# Editing an antibody against a bacterial RND transporter

The target is a bacterial RND transporter, or one domain of it: MNHLLRTLIASTSLITTLAAAADPLPLVDAEVRKVDTAAGKITLKHGDIPNLDMPAMTMVFQVRNPATLPPLKVGDQVRFRAEKVNGAYVASDIEPRR

The starting antibody Fv, numbered sequentially along each chain, is: VH: EVQLVQSGAEVKKPGESLKISCKGSGYKFQFFPTGWVRQMPGKGLEWMGIIELMIDETRYSPSFQGQVTISADKSITTAYLQWSSLKASDTAMYYCARGFDSPEYGLGHWGQGTLVTVSS VL: DIVMTQTPLSSPVTLGQPASISCRSSQSLVDSAGISYLYWLQQRPGQPPRLLIYEGSNRASGVPDRFSGSGAGTDFTLKISRVEAEDVGVYYCMQTLEDPYTFGGGTKVEIK

Co-folded model of the target and the binder:
Amino acid sequence: MNHLLRTLIASTSLITTLAAAADPLPLVDAEVRKVDTAAGKITLKHGDIPNLDMPAMTMVFQVRNPATLPPLKVGDQVRFRAEKVNGAYVASDIEPRR
Amino acid sequence: EVQLVQSGAEVKKPGESLKISCKGSGYKFQFFPTGWVRQMPGKGLEWMGIIELMIDETRYSPSFQGQVTISADKSITTAYLQWSSLKASDTAMYYCARGFDSPEYGLGHWGQGTLVTVSS
Amino acid sequence: DIVMTQTPLSSPVTLGQPASISCRSSQSLVDSAGISYLYWLQQRPGQPPRLLIYEGSNRASGVPDRFSGSGAGTDFTLKISRVEAEDVGVYYCMQTLEDPYTFGGGTKVEIK
């Protein structure tokens, strides 16, 4: 493979067949406020989300993998990543906080 | 400071179209839902619907589904309420408000209202 | 739809005396985390609604402490400890637990 692809991989922690290596999105602490498994949505009371210039607030996200929603309950303390995808805000990597 | 400024009063005839506006300022407009509330003359408050720009979703009360269109333009931080064909029964005060889905921030900021009068 | 029933319809009050407004919902407004999706709004004559109480009992910013909200489940109360002239208006409870969001019918507070 060419050195350009290896150079991109070496500069970040993300690896794909062509994807640039990039810093992972920050994990943000949150409390689960509402889970809508049927619609693939979650409402989170979250801390600051620096990659979106978003202050701490409570708001609704689409969930990247809705199959992760059924184990979650209102009141759960989690951490997650957020990004803007095609005009909508998407939560991913939702996991328990210790 | 957070503000919601609505378009001015309207006097219309039945069958005419209308689009009224609600401009938000002092906050990140795309992060907060905007809802619409009707108040018929001498009556209480009725929730018409909400636009949630964060998830690109618009929801309507069943009483207003198909009767109005709620939309927004993020580039000018403005929400809209629209009729394709007004009826005399649409005569009312219309309010916008921020944050209907957020218990911590919801309903704390309201527009001044837009009076719509529909008469022959 | 969640039905919100307010009583009384009208509450004429002598200045400086208390007022109490009841709101009853057709189902519980409390989620599994204990949050009440119940709001109290004030509408002074000729003005838009103004938030007074959120989550059943929390005063919104700038609301005087003579306003208090209490209750849980299906039964909520707004109290004004000493009514002032500026408190004249219509008071609404509202729920945002489920679509469609619904309001109580309103309670008119007026000075007698």
């Amino acid at each position: 493979m060419n050195h350009l692809l290896r150079t991109l991989i070496a500069s970040t922690s993300l690896i794909t067949t062509l994807a640039a290596a990039a810093d992972p999105l920050p994990l943000v602490d949150a409390e689960v406020r509402k889970v809508d498994t049927a619609a693939g949505k979650i409402t989170l009371k979250h801390g600051d989300i620096p990659n979106l210039d978003m202050p701490a607030m409570t708001m609704v996200f689409q969930v990247r993998n809705p199959a992760t929603l059924p184990p979650l309950k209102v009141g759960d303390q989690v951490r997650f990543r957020a990004e803007k995808v095609n005009g909508a805000y998407v939560a991913s990597d939702i996991e328990p906080r210790r | 400071e957070v503000q919601l400024v609505q378009s001015g009063a309207e006097v219309k005839k039945p069958g005419e179209s209308l689009k009224i506006s609600c401009k938000g300022s002092g906050y990140k407009f795309q992060f907060f839902p905007t809802g619409w509330v009707r108040q018929m003359p001498g009556k209480g408050l009725e929730w018409m619907g909400i636009i949630e720009l964060m998830i690109d979703e618009t929801r309507y009360s069943p009483s207003f589904q198909g009767q109005v269109t709620i939309s927004a333009d993020k580039s000018i931080t403005t929400a809209y309420l629209q009729w394709s064909s007004l009826k005399a029964s649409d005569t009312a005060m219309y309010y916008c408000a921020r944050g209907f889905d957020s218990p911590e921030y919801g309903l704390g900021h309201w527009g001044q209202g837009t009076l719509v009068t529909v008469s022959s | 739809d969640i039905v919100m029933t307010q009583t009384p319809l009208s509450s004429p009050v002598t200045l400086g005396q208390p007022a109490s407004i009841s709101c009853r919902s057709s189902q519980s407004l409390v989620d599994s985390a204990g949050i009440s999706y119940l709001y109290w709004l004030q509408q002074r004559p000729g003005q838009p609604p103004r938030l007074l109480i959120y989550e059943g009992s929390n005063r919104a910013s700038g609301v005087p402490d003579r306003f208090s909200g209490s209750g849980a489940g299906t039964d909520f109360t707004l109290k004004i400890s000493r009514v002032e002239a500026e408190d004249v208006g219509v008071y609404y409870c509202m729920q945002t637990l489920e679509d469609p969001y619904t309001f109580g019918g309103g309670t008119k507070v007026e000075i007698k």

Every structure and binding effect described here is predicted by computation rather than measured.

## The CDR-H2 loop and target residues 60 to 62

True or false: with heavy-chain I55M and light-chain S32F, the antibody no longer binds as well as the starting baseline? True, predicted binding falls. Heavy-chain I55 sits against target K41, V60, F61 and Q62, with a backbone hydrogen bond to Q62, while light-chain S32 in CDR-L1 only grazes target V74. The edited antibody cannot be placed reliably, and neither edit can be singled out.

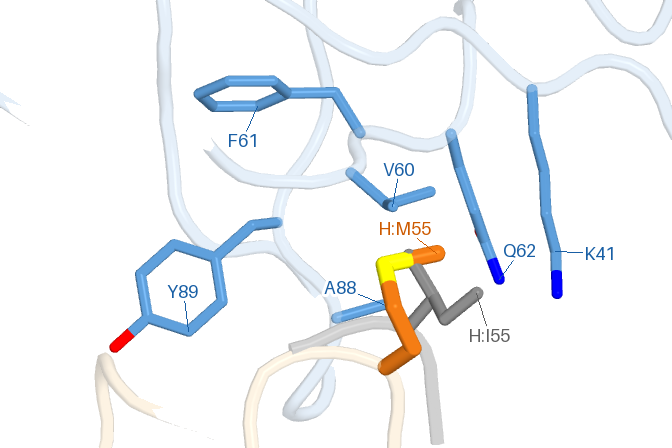
Heavy-chain I55M, with the old side chain gray, the new one orange, and target K41, V60, F61, Q62, A88 and Y89 blue. The close-ups each come from a single predicted structure, whose polar contacts are dashed; some don't hold up in repeat predictions, and the text doesn't count them.

Is it true that heavy-chain Q30V/I55W/E104S leaves binding unaffected? No, it is predicted to drop. In the baseline, heavy-chain Q30 brushes target Y89 and heavy-chain E104 hydrogen-bonds to target T58. Tryptophan may be too bulky for the isoleucine's site, but no dependable pose emerges to show it.

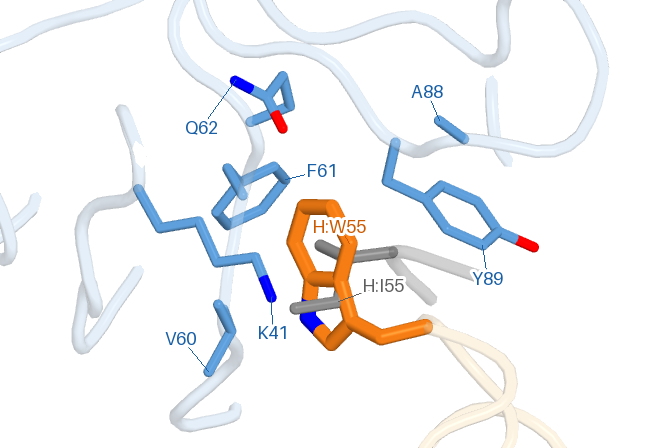
Heavy-chain I55W beside target K41, V60, F61, Q62, A88 and Y89.

Is the antibody a worse binder after heavy-chain I55D and light-chain A33S/I35Y? Yes, modelled binding weakens, and the pose is uncertain. Aspartate brings charge to a largely nonpolar patch, a plausible cost. The light-chain edits also replace residues resting on target V74 and R33, respectively.

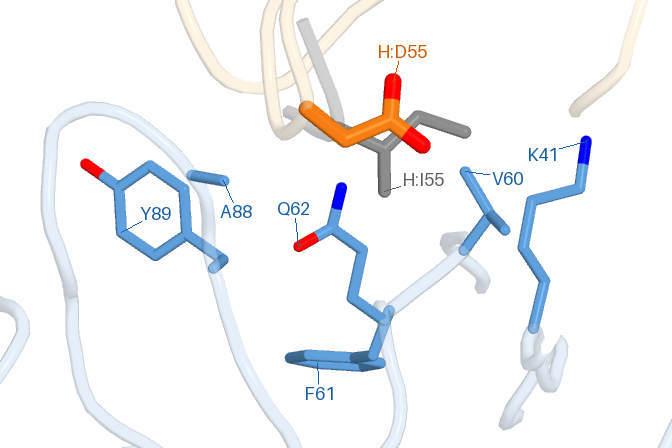
Heavy-chain I55D laid onto the earlier pose, with target K41, V60, F61, Q62, A88 and Y89.

## CDR-H3 and CDR-L1

True or false: heavy-chain S102N/L107F with light-chain I35N weakens binding? False, predicted binding improves, and this design becomes the baseline. Heavy-chain N102 settles against target T58, which serine only skimmed, while heavy-chain position 107 has no lasting target contact either way. Light-chain N35 trades isoleucine's packing on target R33 for glancing contacts with E31, R33 and V74, and heavy-chain E104 loses its hydrogen bond to target T58. A polar amide may suit that charged patch, but the edits' effects cannot be separated.

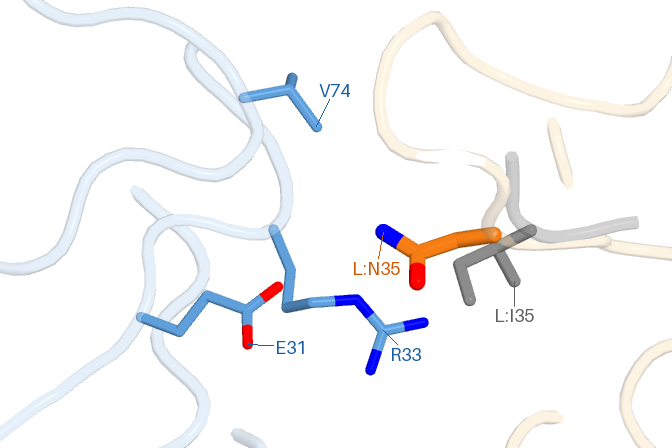
Light-chain I35N beside target E31, R33 and V74.

Is binding unaffected by heavy-chain F100E with light-chain A33S? No, it is predicted to rise, and both edits join the baseline. Where alanine simply rested on target V74, serine's hydroxyl allows a hydrogen bond to that residue's backbone. Heavy-chain position 100 makes no stable target contact before or after, but neighboring D101 gains packing on target T58. Light-chain Y37 loses a hydrogen bond to the backbone of target R33. Either edit could drive the gain.

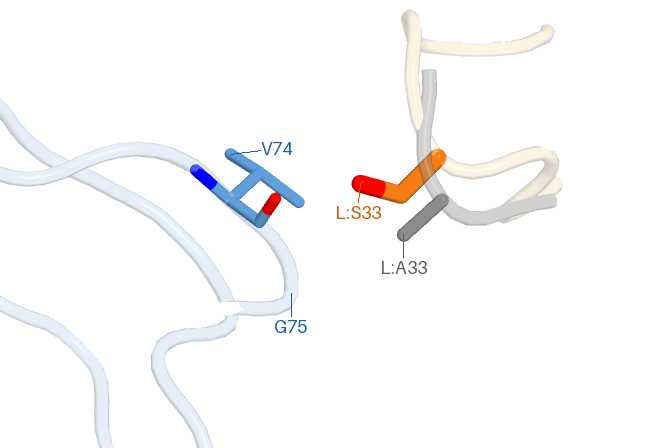
Light-chain A33S beside target V74 and G75.

## CDR-H2 and target Y89

Does heavy-chain M54F make a worse binder? Yes, a far worse one in the prediction. The methionine lies against target M59 and Y89, and its backbone hydrogen-bonds to that of Y89. Phenylalanine keeps all this and also reaches target V60, so the contacts do not explain the loss.

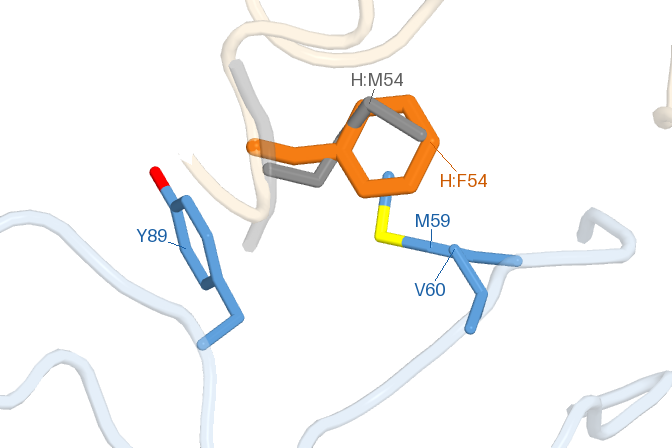
Heavy-chain M54F beside target M59, V60 and Y89.

True or false: with heavy-chain I55L, binding falls short of the baseline? True, by a large predicted margin. Leucine keeps none of isoleucine's hold on target K41, V60, F61 and Q62. The antibody shifts, adding CDR-H1 contacts with target D53 and P55 but losing the backbone bond to target Y89 and the salt bridge from heavy-chain E57 to target K41. Since the two side chains are isomers, the position of the branch appears to matter.

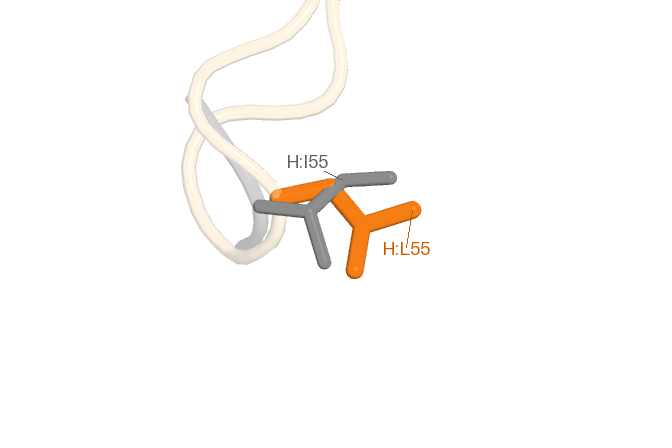
Heavy-chain I55L, with the old binder laid onto the new pose and no target residue near enough to draw.

## The patches around target M57 and V74

Is it true that heavy-chain D101L with light-chain D31I makes no difference? No, computed binding drops sharply, leaving no trustworthy pose. Heavy-chain D101 leans on target M57 and T58, and light-chain D31 lightly touches target R33 and V74. Replacing both acids with greasy side chains may be unfavorable near that arginine.

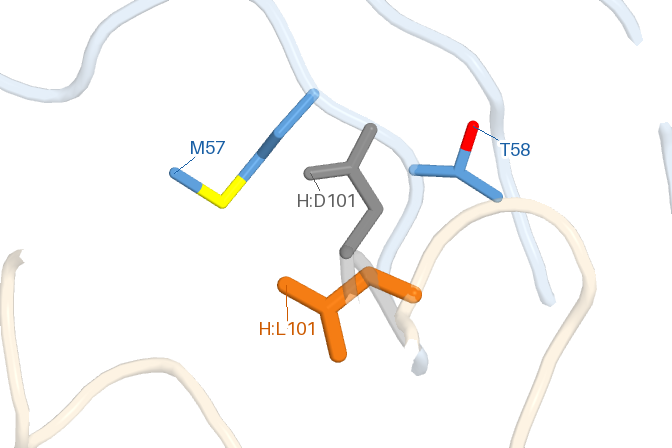
Heavy-chain D101L beside target M57 and T58.

Is binding worse after heavy-chain F31N and light-chain N35K? Yes, it is predicted to be far worse, with no reliable placement. Heavy-chain F31 in CDR-H1 nestles among target M54, P55, M57 and Y89, a hydrophobic cluster that asparagine probably fills poorly. Light-chain N35 grazes target R33 and V74, so lysine there could add charge repulsion.

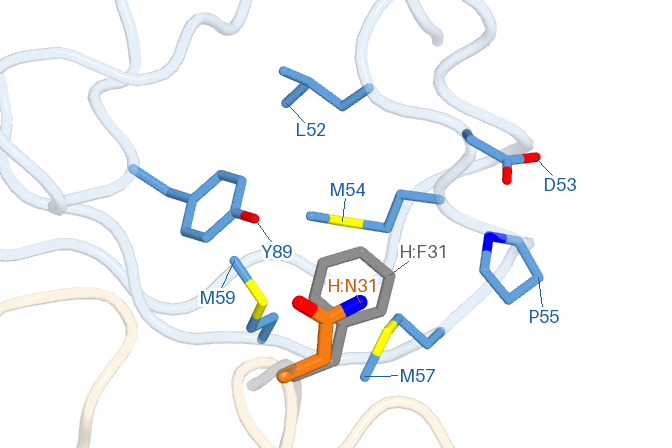
Heavy-chain F31N laid onto the earlier pose, with target L52, D53, M54, P55, M57, M59 and Y89.

## Side chains of CDR-H2 and CDR-L1

True or false: heavy-chain M54I reduces binding? True, the predicted loss is large, and the pose becomes uncertain. Isoleucine is hydrophobic too, but branches close to the backbone. Together with the phenylalanine result, this suggests that target M59 and Y89 favor methionine's flexible, unbranched chain.

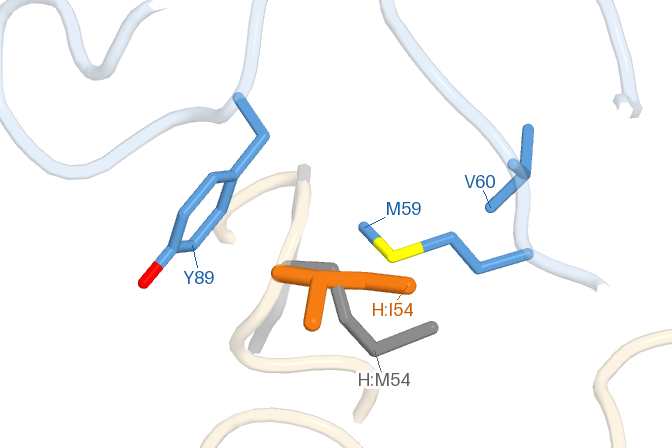
Heavy-chain M54I beside target M59, V60 and Y89.

Does light-chain S33F leave binding as it is? No, modelled binding falls steeply. Phenylalanine lacks serine's hydroxyl for bonding to the backbone of target V74, and its ring may not fit. Without a credible pose, crowding remains an inference.

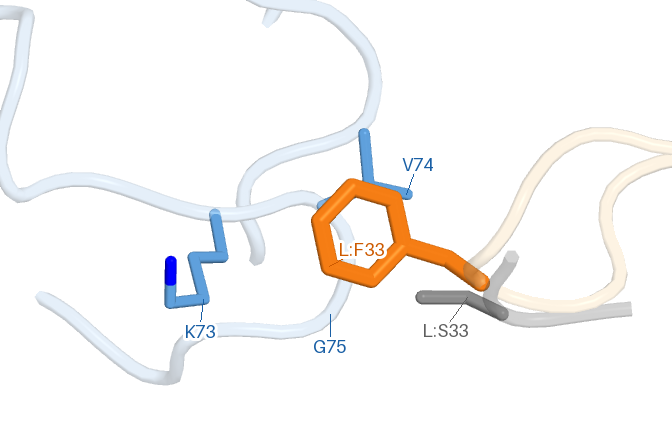
Light-chain S33F laid onto the earlier pose, with target K73, V74 and G75.

Is the antibody a poorer binder with heavy-chain P33Y/E52N/M54I? Yes, it is predicted to be much poorer. Heavy-chain position 33 has no lasting target contact either way, and N52 loses glutamate's faint touch on target V60. Heavy-chain I54 still meets target M59 and Y89, but without the backbone hydrogen bond. The pose shifts, parting heavy-chain F32 from target M57 and heavy-chain I55 from target V60. M54I is damaging alone, so it may account for much of this.

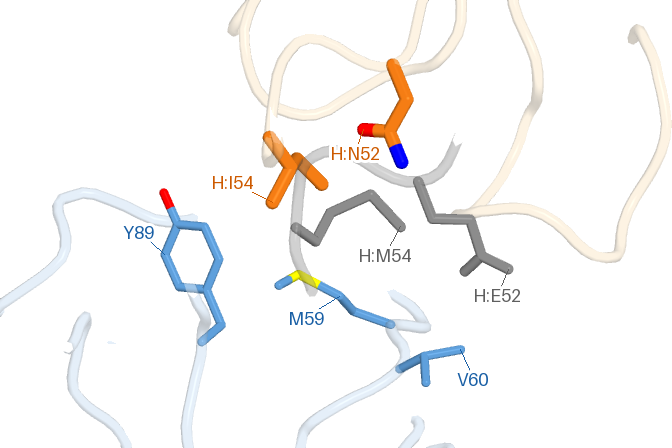
Heavy-chain E52N/M54I beside target M59, V60 and Y89.

True or false: with heavy-chain I55E, the antibody no longer matches the baseline? True, it is expected to bind less well. Glutamate gives up isoleucine's contacts, probably because charge suits target V60 and F61 poorly. As with leucine, the antibody moves, losing the backbone bond to target Y89 and the salt bridge to target K41.

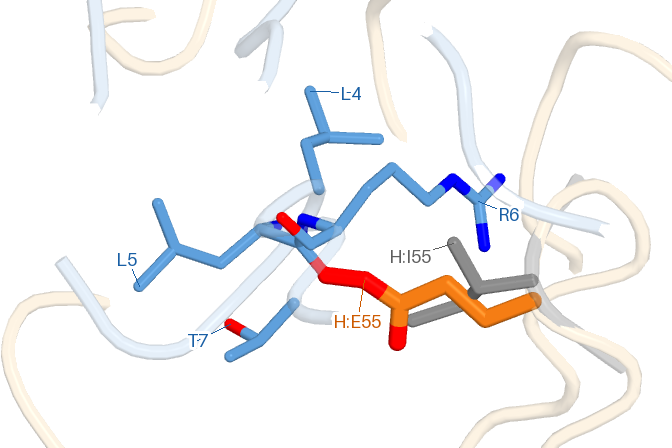
Heavy-chain I55E, with the old binder laid onto the new pose and target L4, L5, R6 and T7 drawn.

## Charged contacts at target D53 and R33

Is it true that heavy-chain K28N leaves binding unchanged? No, predicted binding rises, and the edit enters the baseline. The CDR-H1 lysine forms a salt bridge with target D53 and hydrogen-bonds to its backbone, whereas asparagine makes no persistent contact. Heavy-chain E57 gains packing against target K41, while heavy-chain F31 leaves target P55. Releasing the lysine may let the antibody seat better, though the contacts offer no clear explanation.

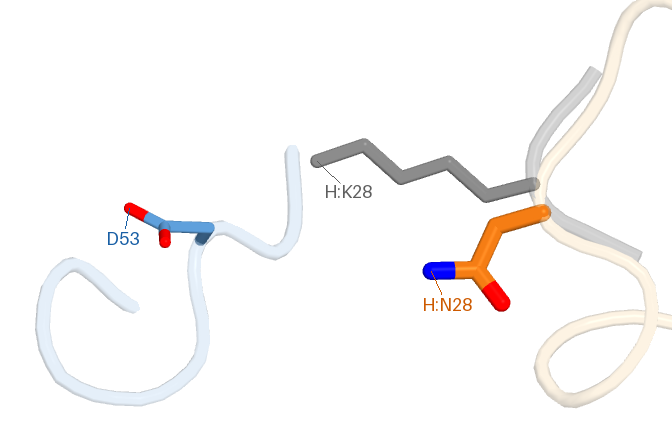
Heavy-chain K28N beside target D53.

Does binding worsen with heavy-chain D101G and light-chain N35Y? Yes, according to the prediction. Tyrosine replaces asparagine's glancing contacts with packing on target E31 and R33 and a hydrogen bond to E31. Glycine, however, only skims target T58, where aspartate pressed against both M57 and T58. That loss, or a floppier CDR-H3, may outweigh anything tyrosine adds.

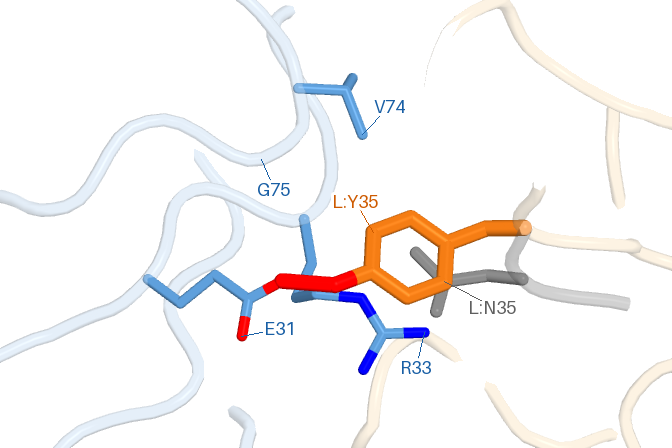
Light-chain N35Y beside target E31, R33, V74 and G75.

True or false: light-chain E55L leaves the antibody binding less well? True, far less well as modelled. This CDR-L2 glutamate forms a salt bridge with target R33, while leucine finds no stable contact. Heavy-chain D101 and E104 also slip off target T58, although heavy-chain N102 gains contact there. The missing charge pair is the likeliest cause.

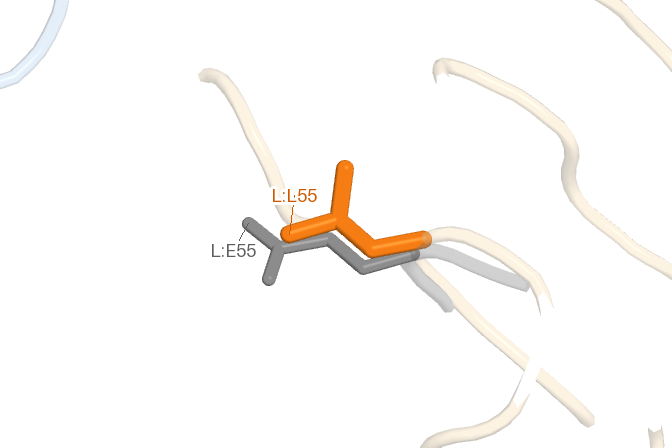
Light-chain E55L, with the old binder laid onto the new pose and no target residue near enough to draw.

## The whole interface

The best design carries heavy-chain K28N/F100E/S102N/L107F and light-chain A33S/I35N. It is predicted to bind far better than the start, with moderate confidence in its modelled interface.

Its sequence is: VH: EVQLVQSGAEVKKPGESLKISCKGSGYNFQFFPTGWVRQMPGKGLEWMGIIELMIDETRYSPSFQGQVTISADKSITTAYLQWSSLKASDTAMYYCARGEDNPEYGFGHWGQGTLVTVSS VL: DIVMTQTPLSSPVTLGQPASISCRSSQSLVDSSGNSYLYWLQQRPGQPPRLLIYEGSNRASGVPDRFSGSGAGTDFTLKISRVEAEDVGVYYCMQTLEDPYTFGGGTKVEIK

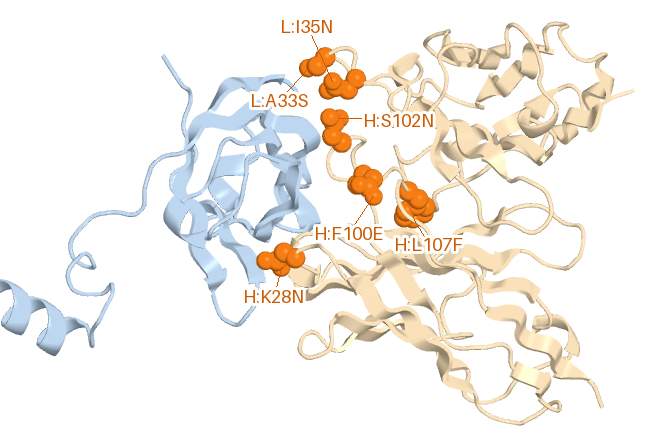
The final complex, with the target pale blue, the binder pale orange and side chains that differ from the start as orange spheres.

The predictions favor a closely fitted hydrophobic center. That means flexible methionine at heavy-chain 54, bonded backbone to backbone with target Y89, and isoleucine at heavy-chain 55 against target K41, V60, F61 and Q62. Aromatic heavy-chain F31 and F32 cover target M57, though neither is tested alone.

Around that center, they favor polar partners. Light-chain E55 and heavy-chain E104 pair with target R33, heavy-chain E57 pairs with target K41, and heavy-chain D101 rests on target M57 and T58. Small light-chain S33 hydrogen-bonds to the backbone of target V74 and G75. Of these, light-chain E55 and S33 have support from single edits.

The predictions argue against reshaping heavy-chain 54 or 55, even conservatively, putting a bulky ring at light-chain 33, or removing the acid at light-chain 55. They also show that each salt bridge needs its own test, since predicted binding improves when asparagine replaces the lysine paired with target D53.